# Antibody mutations against human PRELID2

The target is human PRELI domain-containing protein 2 (PRELID2). The site lies mostly on its beta strands, where charged side chains mix with hydrophobic ones.

Target sequence: MGVSVDVHQVYKYPFEQVVASFLRKYPNPMDKNVISVKIMEEKRDESTGVIYRKRIAICQNVVPEILRKSLSTLVILCWKKVSILKVPNIQLEEESWLNPRERNMAIRSHCLTWTQYASMKEESVFRESMENPNWTEFIQRGRISITGVGFLNCVLETFASTFLRQGAQKGIRIMEMLLKEQCGAPLAE

Starting antibody Fv: VH: QVQLQESGAGLVKPSETLSLTCGVAGGSFSGYYWSWIRQPPGKGLEWIGEIYHSGSTSYNPSLKSRVTISVDTSKSQFSLKLSSVTAADTAVYYCARDESWYDLSGYFDYWGQGTLVTVSS VL: DIQMTQSPSILSASVGDRVTITCRASQSISSWLAWYQQKPGKAPTLVIYDASSLESGVPSRFSGTESGTEFTLTISSLQPDDFATYYCQQYDSYPLTFGQGTKLEIK

Modelled complex:
């Protein structure tokens, strides 16, 4: 059992600009939810030019605030009964494969926190658009599966799917703002 | 229960620098964007700029050449300096907390009471 | 800069009326719009965020809707406490901008 959220967006900017803006988003100390980021591994394949990176991010746990704003009594009761959700920080593992020659980047992330009760994974791809080489296609799939809280699993998964959709929408707007600030108006065909 | 309080001189002479401080109590200072917003008497609201606890700033382009926002996280305070003021800078100045998702500015869920700053010629 | 144009500038109404206030963005801002209420001599207070989400503690007679670049704040049955000036604000892109305000007065 689990829920997934799929997102597809085209940024009207070249691949290199989109990737540069994306990479500034995460090691940026201005991100209020990211406390620290440590590069655990980085490898470059000389034959292909692919750059692999593994990072661990420590993030502020925003679940308590999100649940506090919820009007659902069941979500609040689940929060009160599952004390492990109240940890102050969460850990995320991110792996990325940047291929400058083929102008694509694959990203996988998953949560290292709460693994006894939940699987939270995300896969993303940035690639040159087939319609216009000056545009970048973004495809993201987030998936959450909750176990170990009995009959409340489905309720928490349904709430989480709504939250993932809203987060993806805000993430897209963040990228568009960064691109406008750093790269100017979007490129038209 | 976040509380914000503006302080500073209420009267500033033309060509001088307007300086205000906002103290934040009752909540976490870190992890939020903090904004200055002004309202000329009888008129609407204008966003001046914002700052994050790291010191990173974004300013309204209309004011960018004259504005500096700074932060002192050890005191849970942030401040505004607006240089070379004229009568057009007379306004009520508000500090506000930016309820943001991720690292983007958003809407303002807590506001200070506001302080009137008059620029007299 | 994104211009936010509110209408009407002044709205006269009686207690119990249903009132609507509109705000139009000069370009698409998705749902990134907030509504504020401001009483004379006081700071603004948040009413609606994300175009239609009601802030905690705000009466359910307030609601927000959107259609394209047009956003509407509705008060279903006006109460004496609702006479104030209302502002919309976009947070799609910098600089953050507000509408010029709509004053809601007793008829």
């Amino acid at each position: 059992m689990g829920v997934s959220v799929d997102v597809h967006q085209v940024y009207k900017y070249p691949f290199e600009q989109v990737v540069a803006s994306f990479l500034r988003k995460y090691p940026n100390p201005m991100d209020k939810n990211v406390i620290s980021v440590k590069i655990m591994e980085e490898k470059r394949d000389e034959s292909t030019g692919v750059i692999y990176r593994k990072r661990i991010a420590i993030c502020q746990n925003v679940v308590p605030e999100i649940l506090r704003k919820s009007l659902s009594t069941l979500v609040i009761l689940c929060w009160k009964k599952v004390s492990i959700l109240k940890v102050p920080n969460i850990q995320l593992e991110e792996e990325s494969w940047l291929n400058p020659r083929e102008r694509n980047m694959a990203i996988r992330s998953h949560c290292l926190t709460w693994t006894q009760y939940a699987s939270m994974k995300e896969e993303s791809v940035f690639r040159e658009s087939m319609e216009n080489p000056n545009w970048t296609e973004f495809i993201q799939r987030g998936r959450i599966s909750i176990t170990g809280v009995g009959f409340l699993n489905c309720v928490l998964e349904t709430f989480a799917s709504t939250f993932l959709r809203q987060g993806a929408q805000k993430g897209i707007r963040i990228m568009e703002m960064l691109l406008k600030e750093q790269c100017g108006a979007p490129l038209a065909e | 229960q976040v509380q914000l309080q503006e302080s500073g001189a209420g009267l500033v002479k033309p060509s001088e620098t307007l300086s205000l401080t906002c103290g934040v109590a009752g909540g976490s200072f870190s992890g939020y964007y903090w904004s200055w917003i002004r309202q000329p008497p009888g008129k609407g609201l204008e966003w001046i700029g914002e700052i994050y606890h790291s010191g990173s700033t974004s300013y309204n382009p209309s004011l960018k050449s004259r504005v500096t926002i700074s932060v002192d996280t050890s005191k849970s305070q942030f401040s505004l300096k607006l240089s070379s003021v004229t009568a057009a800078d007379t306004a009520v100045y508000y500090c506000a907390r930016d309820e943001s998702w991720y690292d983007l500015s958003g809407y303002f869920d807590y506001w200070g009471q506001g302080t009137l700053v008059t620029v007299s010629s | 800069d994104i211009q936010m144009t509110q209408s009407p500038s002044i709205l006269s109404a009686s207690v119990g009326d249903r009132v609507t206030i509109t705000c139009r963005a000069s370009q698409s801002i998705s749902s990134w719009l907030a509504w504020y209420q401001q009483k004379p001599g006081k700071a603004p207070t948040l009413v609606i965020y994300d175009a239609s989400s009601l802030e905690s503690g705000v009466p359910s007679r307030f609601s927000g809707t959107e259609s394209g670049t047009e956003f509407t704040l509705t008060i279903s049955s006006l109460q004496p406490d609702d006479f104030a000036t209302y502002y919309c604000q976009q947070y799609d892109s910098y600089p953050l901008t507000f509408g010029q305000g709509t004053k809601l007065e007793i008829k």

Residues are numbered sequentially along each chain, not by an antibody scheme. All structures and effects on binding are computed, so they are plausible estimates rather than measurements. Each design is made from the best so far, called the working design.

1. The starting antibody has no reliable pose, so its contacts are unknown. Does heavy-chain S100W + heavy-chain W101Y + light-chain S30R compromise predicted binding? No, it does just as poorly as the start. There is still no dependable interface to interpret, and the mutations are dropped.

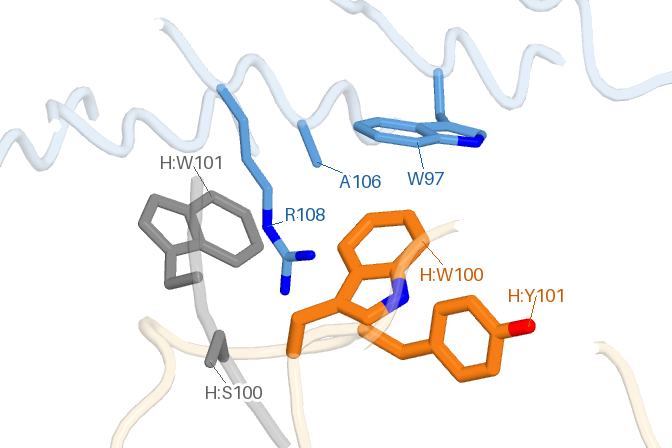
Heavy-chain S100W + W101Y near target Trp97, Ala106 and Arg108, with the old binder laid onto the new pose, old side chains gray, new ones orange and target residues blue. Throughout, dashed lines are the polar contacts of just the one model drawn; the description keeps to bonds found in a majority of the models.

2. Heavy-chain Y33M replaces a CDR-H1 tyrosine, whose contacts are also unknown, with flexible methionine. How does this design fare against the target? It is predicted to fare as poorly as the start. Its placement remains uncertain, and Tyr33 stays.

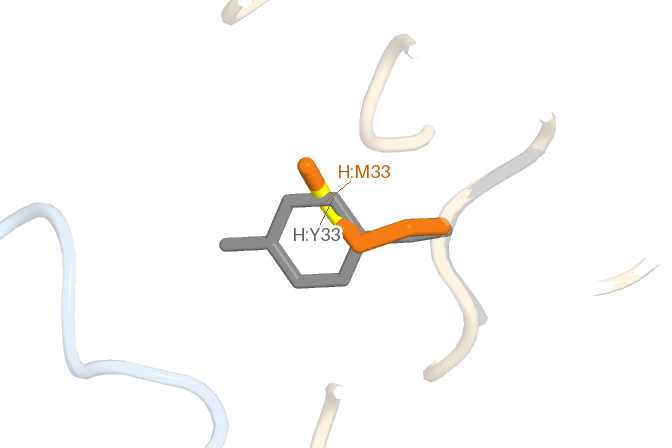
Heavy-chain Y33M, with the old binder laid onto the new pose and no target residue near enough to draw.

3. Heavy-chain W101Y + light-chain D50K changes CDR-H3 and CDR-L2 residues with no established partners. Does it reduce binding? No, predicted binding increases greatly, and this becomes the working design. In the pose that emerges, heavy-chain Tyr101 rests against target Trp97, plausibly a favorable aromatic pairing. Light-chain Lys50 lies near target Arg127, a meeting of positive charges that does not explain the gain. Neither mutation can take sole credit, and Tyr101 was not enough in design 1.

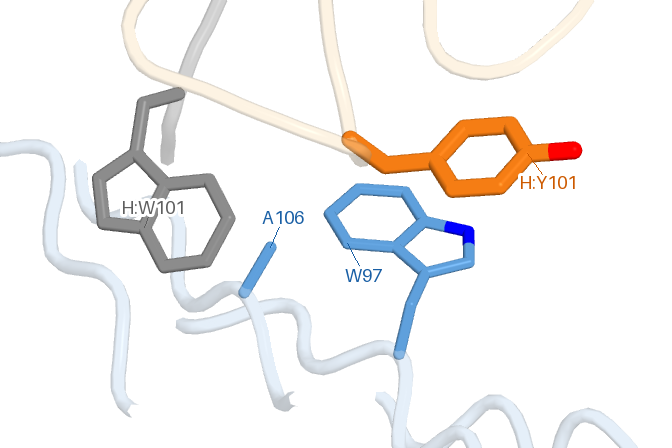
Heavy-chain W101Y near target Trp97 and Ala106, with the old binder laid onto the new pose.

4. Heavy-chain Ser100 hydrogen-bonds to target Arg108, while light-chain Ser31 in CDR-L1 has no consistent partner. After heavy-chain S100W + light-chain S31Y, does the antibody attach better? No, it is predicted to attach about as before, and neither mutation is kept. The tryptophan lies against target Trp97, Ala106 and Arg108, and the tyrosine grazes target Ile139. CDR-H3 gains bonds to target Asn99 and Arg127, but heavy-chain positions 100 and 52 lose their hydrogen bonds to Arg108, so gains and losses may cancel.

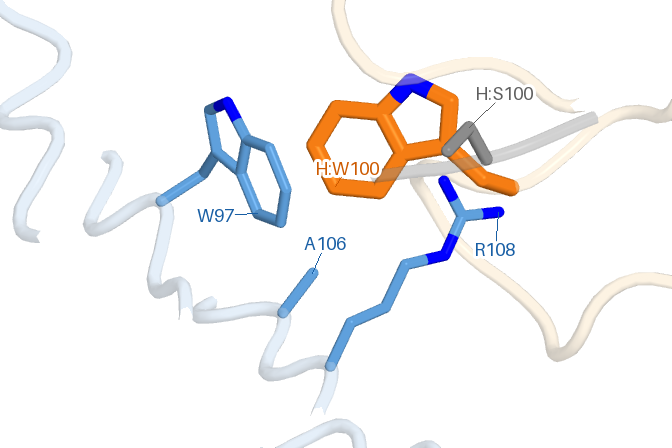
Heavy-chain S100W beside target Trp97, Ala106 and Arg108.

5. Heavy-chain His53 in CDR-H2 only brushes target Glu95. Does heavy-chain H53Y + heavy-chain S100W + light-chain K50D, which also replaces the serine bonded to target Arg108 and the lysine near target Arg127, compromise binding? Yes, predicted binding is far worse, and the design is discarded. No trustworthy pose remains, so contacts cannot show which mutation is responsible.

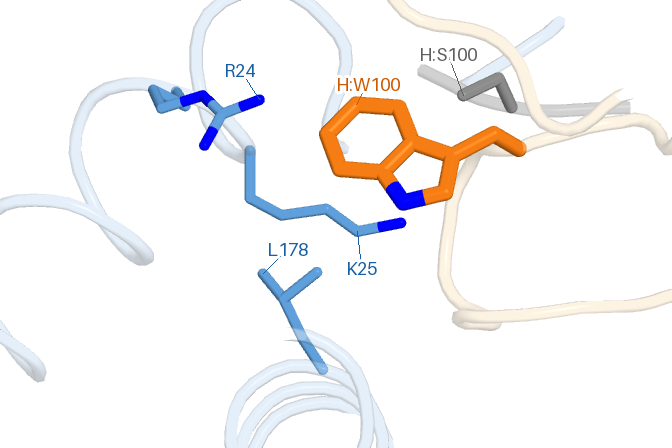
Heavy-chain S100W near target Arg24, Lys25 and Leu178, with the old binder laid onto the new pose.

6. Heavy-chain Leu104 in CDR-H3 sits against target Glu123 and Arg141, and light-chain Lys50 is near target Arg127. How does heavy-chain L104F + light-chain K50D fare? It fares far worse in the prediction and is not kept. The pose is again uncertain. The mutation shared with design 5 is K50D, which casts suspicion on it without isolating it.

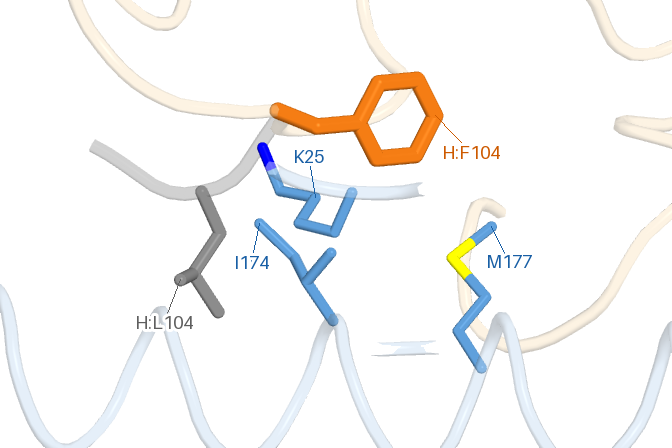
Heavy-chain L104F near target Lys25, Ile174 and Met177, with the old binder laid onto the new pose.

7. Heavy-chain Ser56 in CDR-H2 scarcely reaches target Lys121. Does heavy-chain S56Y + heavy-chain S100W + light-chain K50D, again altering the neighbors of target Arg108 and Arg127, reduce binding? No, predicted binding roughly holds, and the working design is unchanged. Heavy-chain Tyr56 contacts target His110, Thr115 and Ser119 and hydrogen-bonds to the backbone of Cys111 and Met120. Heavy-chain Trp100 covers target Trp97, Ala106 and Arg108, while light-chain Asp50 finds no stable partner. The tyrosine's reach may offset a cost of the other mutations.

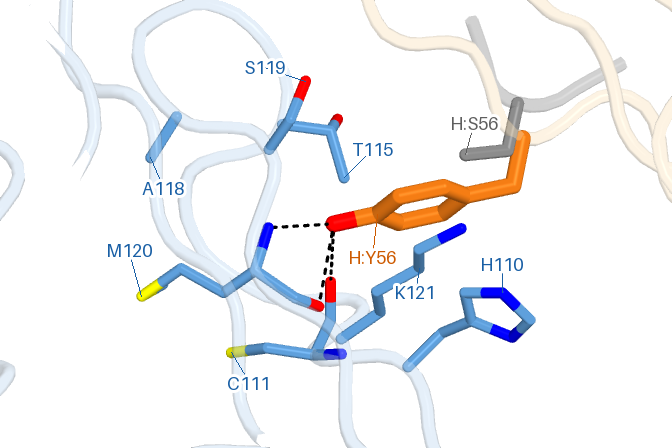
Heavy-chain S56Y among target His110, Cys111, Thr115, Ser119, Met120 and Lys121.

8. Heavy-chain S100W + light-chain K50D changes only the serine bonded to target Arg108 and the lysine near target Arg127. Does the antibody attach better? No, it is predicted to attach far less well, has no reliable pose and is set aside. Design 7 differs only by heavy-chain Tyr56, which therefore appears to rescue this pair. Restoring light-chain Asp50 looks costly without that support, although local charge would suggest otherwise.

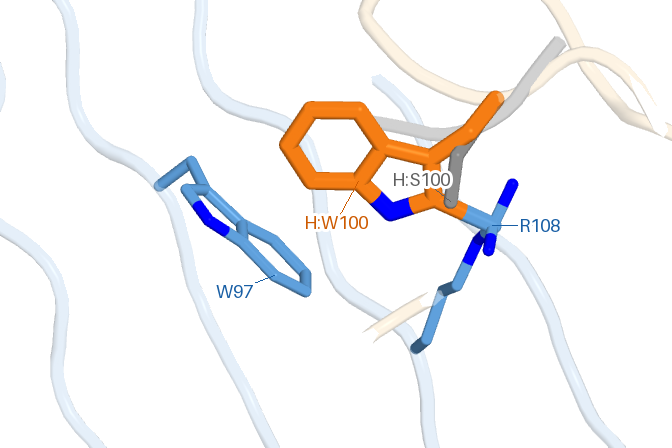
Heavy-chain S100W beside target Trp97 and Arg108.

9. Heavy-chain Ser58 in CDR-H2 hydrogen-bonds to target Ser119 and Lys121, and heavy-chain Leu104 touches target Glu123 and Arg141. Does heavy-chain S58D + L104F compromise binding? No, it is a predicted improvement, and both mutations join the working design. The aspartate keeps the bond to Ser119 and forms a salt bridge with Lys121. The phenylalanine spreads over target Glu123, Ser124, Val125, Ile139, Gln140 and Arg141. Charge pairing and broader packing could both help, but their shares cannot be separated.

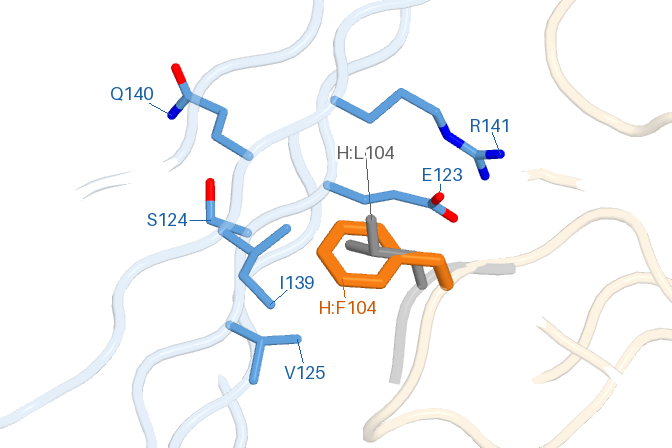
Heavy-chain L104F with target Glu123, Ser124, Val125, Ile139, Gln140 and Arg141.

10. Heavy-chain Tyr52 in CDR-H2 hydrogen-bonds to target Glu95 and leans on both Glu95 and Arg108. How does heavy-chain Y52Q fare? It is predicted to fare worse, so the tyrosine stays. Glutamine only skims target His110 and Lys121, and heavy-chain Glu50 loses its salt bridge to Lys121. The ring probably supplies packing and positions its hydroxyl in a way that a flexible amide cannot.

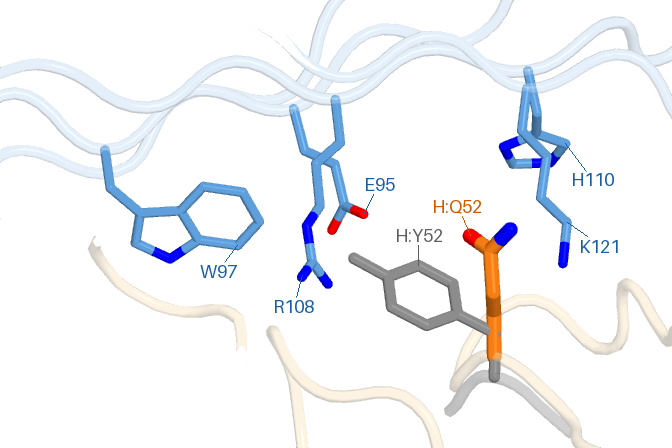
Heavy-chain Y52Q with target Glu95, Trp97, Arg108, His110 and Lys121.

11. Heavy-chain Ser56 now makes no lasting contact with the target. Does heavy-chain S56Y alone reduce binding? No, modelled binding is about the same, and the mutation is not adopted. The tyrosine meets target His110 and hydrogen-bonds to Ser119 and the Met120 backbone, but heavy-chain Asp58 loses its salt bridge to target Lys121. That trade may explain why a mutation that helped in design 7 is neutral here.

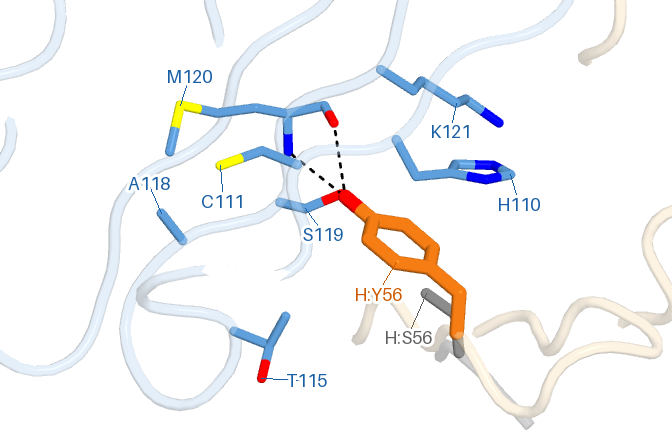
Heavy-chain S56Y near target His110, Ser119, Met120 and Lys121.

12. Heavy-chain His53 makes only glancing contact with target Glu95, and heavy-chain Ser56 still lacks a steady partner. After heavy-chain H53K + S56Y, does the antibody attach better? Yes, it is predicted to, and both mutations are carried forward. The lysine forms a salt bridge with Glu95, while the tyrosine lies across target His110, Ser119, Met120 and Lys121. Heavy-chain Asp58 again loses its salt bridge. Comparison with design 11 points to H53K as the source of the gain, probably through its new charge pair, at least with Tyr56 present.

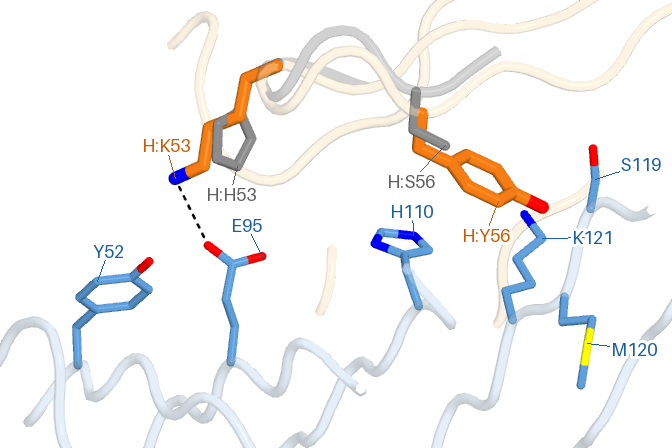
Heavy-chain H53K + S56Y with target Glu95, His110, Ser119, Met120 and Lys121.

13. In CDR-L3, light-chain Tyr91 bonds through its backbone to target Arg141 and Arg143. Light-chain Tyr94 shares a backbone hydrogen bond with target Gly2, hydrogen-bonds to Lys121 and rests on Lys121 and Arg143. Does light-chain Y91E + Y94D compromise binding? Yes, predicted binding is worse, and both tyrosines stay. The backbone bonds survive and the new aspartate forms a salt bridge with Arg143, but the ring's packing and the bond to Lys121 are gone. Added charge seemingly fails to repay that loss, though either mutation could be responsible.

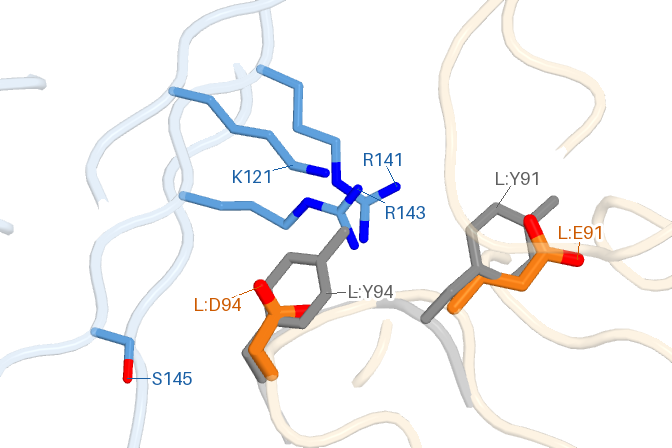
Light-chain Y91E + Y94D with target Lys121, Arg141, Arg143 and Ser145.

14. Heavy-chain Phe104 covers target Glu123, Val125, Ile139 and Arg141. How does heavy-chain F104R fare against the working design? It is predicted to fare far worse and is rejected. The pose shifts, and the arginine forms a salt bridge with target Asp6 while pressing against positively charged Arg141. Lost hydrophobic packing and charge repulsion likely outweigh the new bridge.

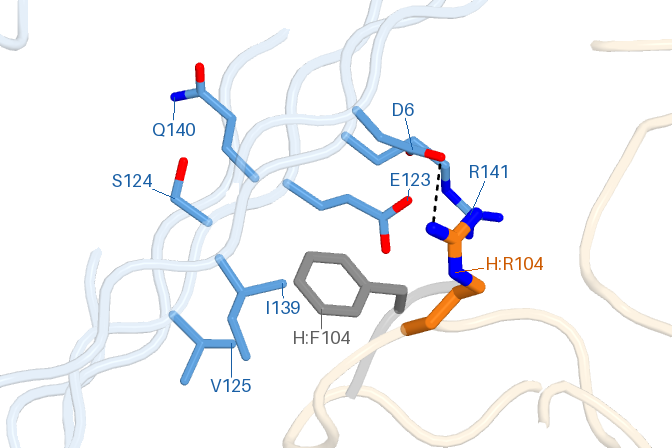
Heavy-chain F104R with target Asp6, Glu123, Val125, Ile139 and Arg141.

Design 12 is the best overall, with a confidently modelled interface and far better predicted binding than the start. It carries heavy-chain H53K + S56Y + S58D + W101Y + L104F and light-chain D50K.

Final sequence: VH: QVQLQESGAGLVKPSETLSLTCGVAGGSFSGYYWSWIRQPPGKGLEWIGEIYKSGYTDYNPSLKSRVTISVDTSKSQFSLKLSSVTAADTAVYYCARDESYYDFSGYFDYWGQGTLVTVSS VL: DIQMTQSPSILSASVGDRVTITCRASQSISSWLAWYQQKPGKAPTLVIYKASSLESGVPSRFSGTESGTEFTLTISSLQPDDFATYYCQQYDSYPLTFGQGTKLEIK

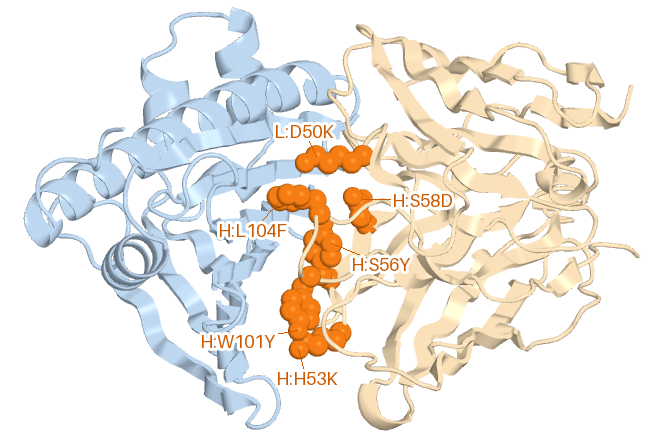
The whole final complex, with the target pale blue, the binder pale orange and side chains that differ from the start as orange spheres.

The predictions favor aromatic side chains spread across this target's strands. On the heavy chain, Tyr52 meets target Glu95 and Arg108, and Phe104 covers the patch around target Val125 and Ile139. Heavy-chain Tyr101 contacts target Trp97, while heavy-chain Tyr56 reaches target His110 and Ser119, with a benefit that depends on context. Light-chain Tyr94 lies against target Lys121 and Arg143.

They also favor complementary charges around those rings: heavy-chain Lys53 with target Glu95, heavy-chain Glu50 with target Lys121, and light-chain Asp92 with target Arg141. Small polar residues, heavy-chain Asp58 and Ser105, add hydrogen bonds. Lysine appears preferable to aspartate at light-chain position 50, for reasons the contacts do not reveal. The main thing to avoid, by these predictions, is trading a well-packed ring for a polar or charged side chain, even one that gains a salt bridge.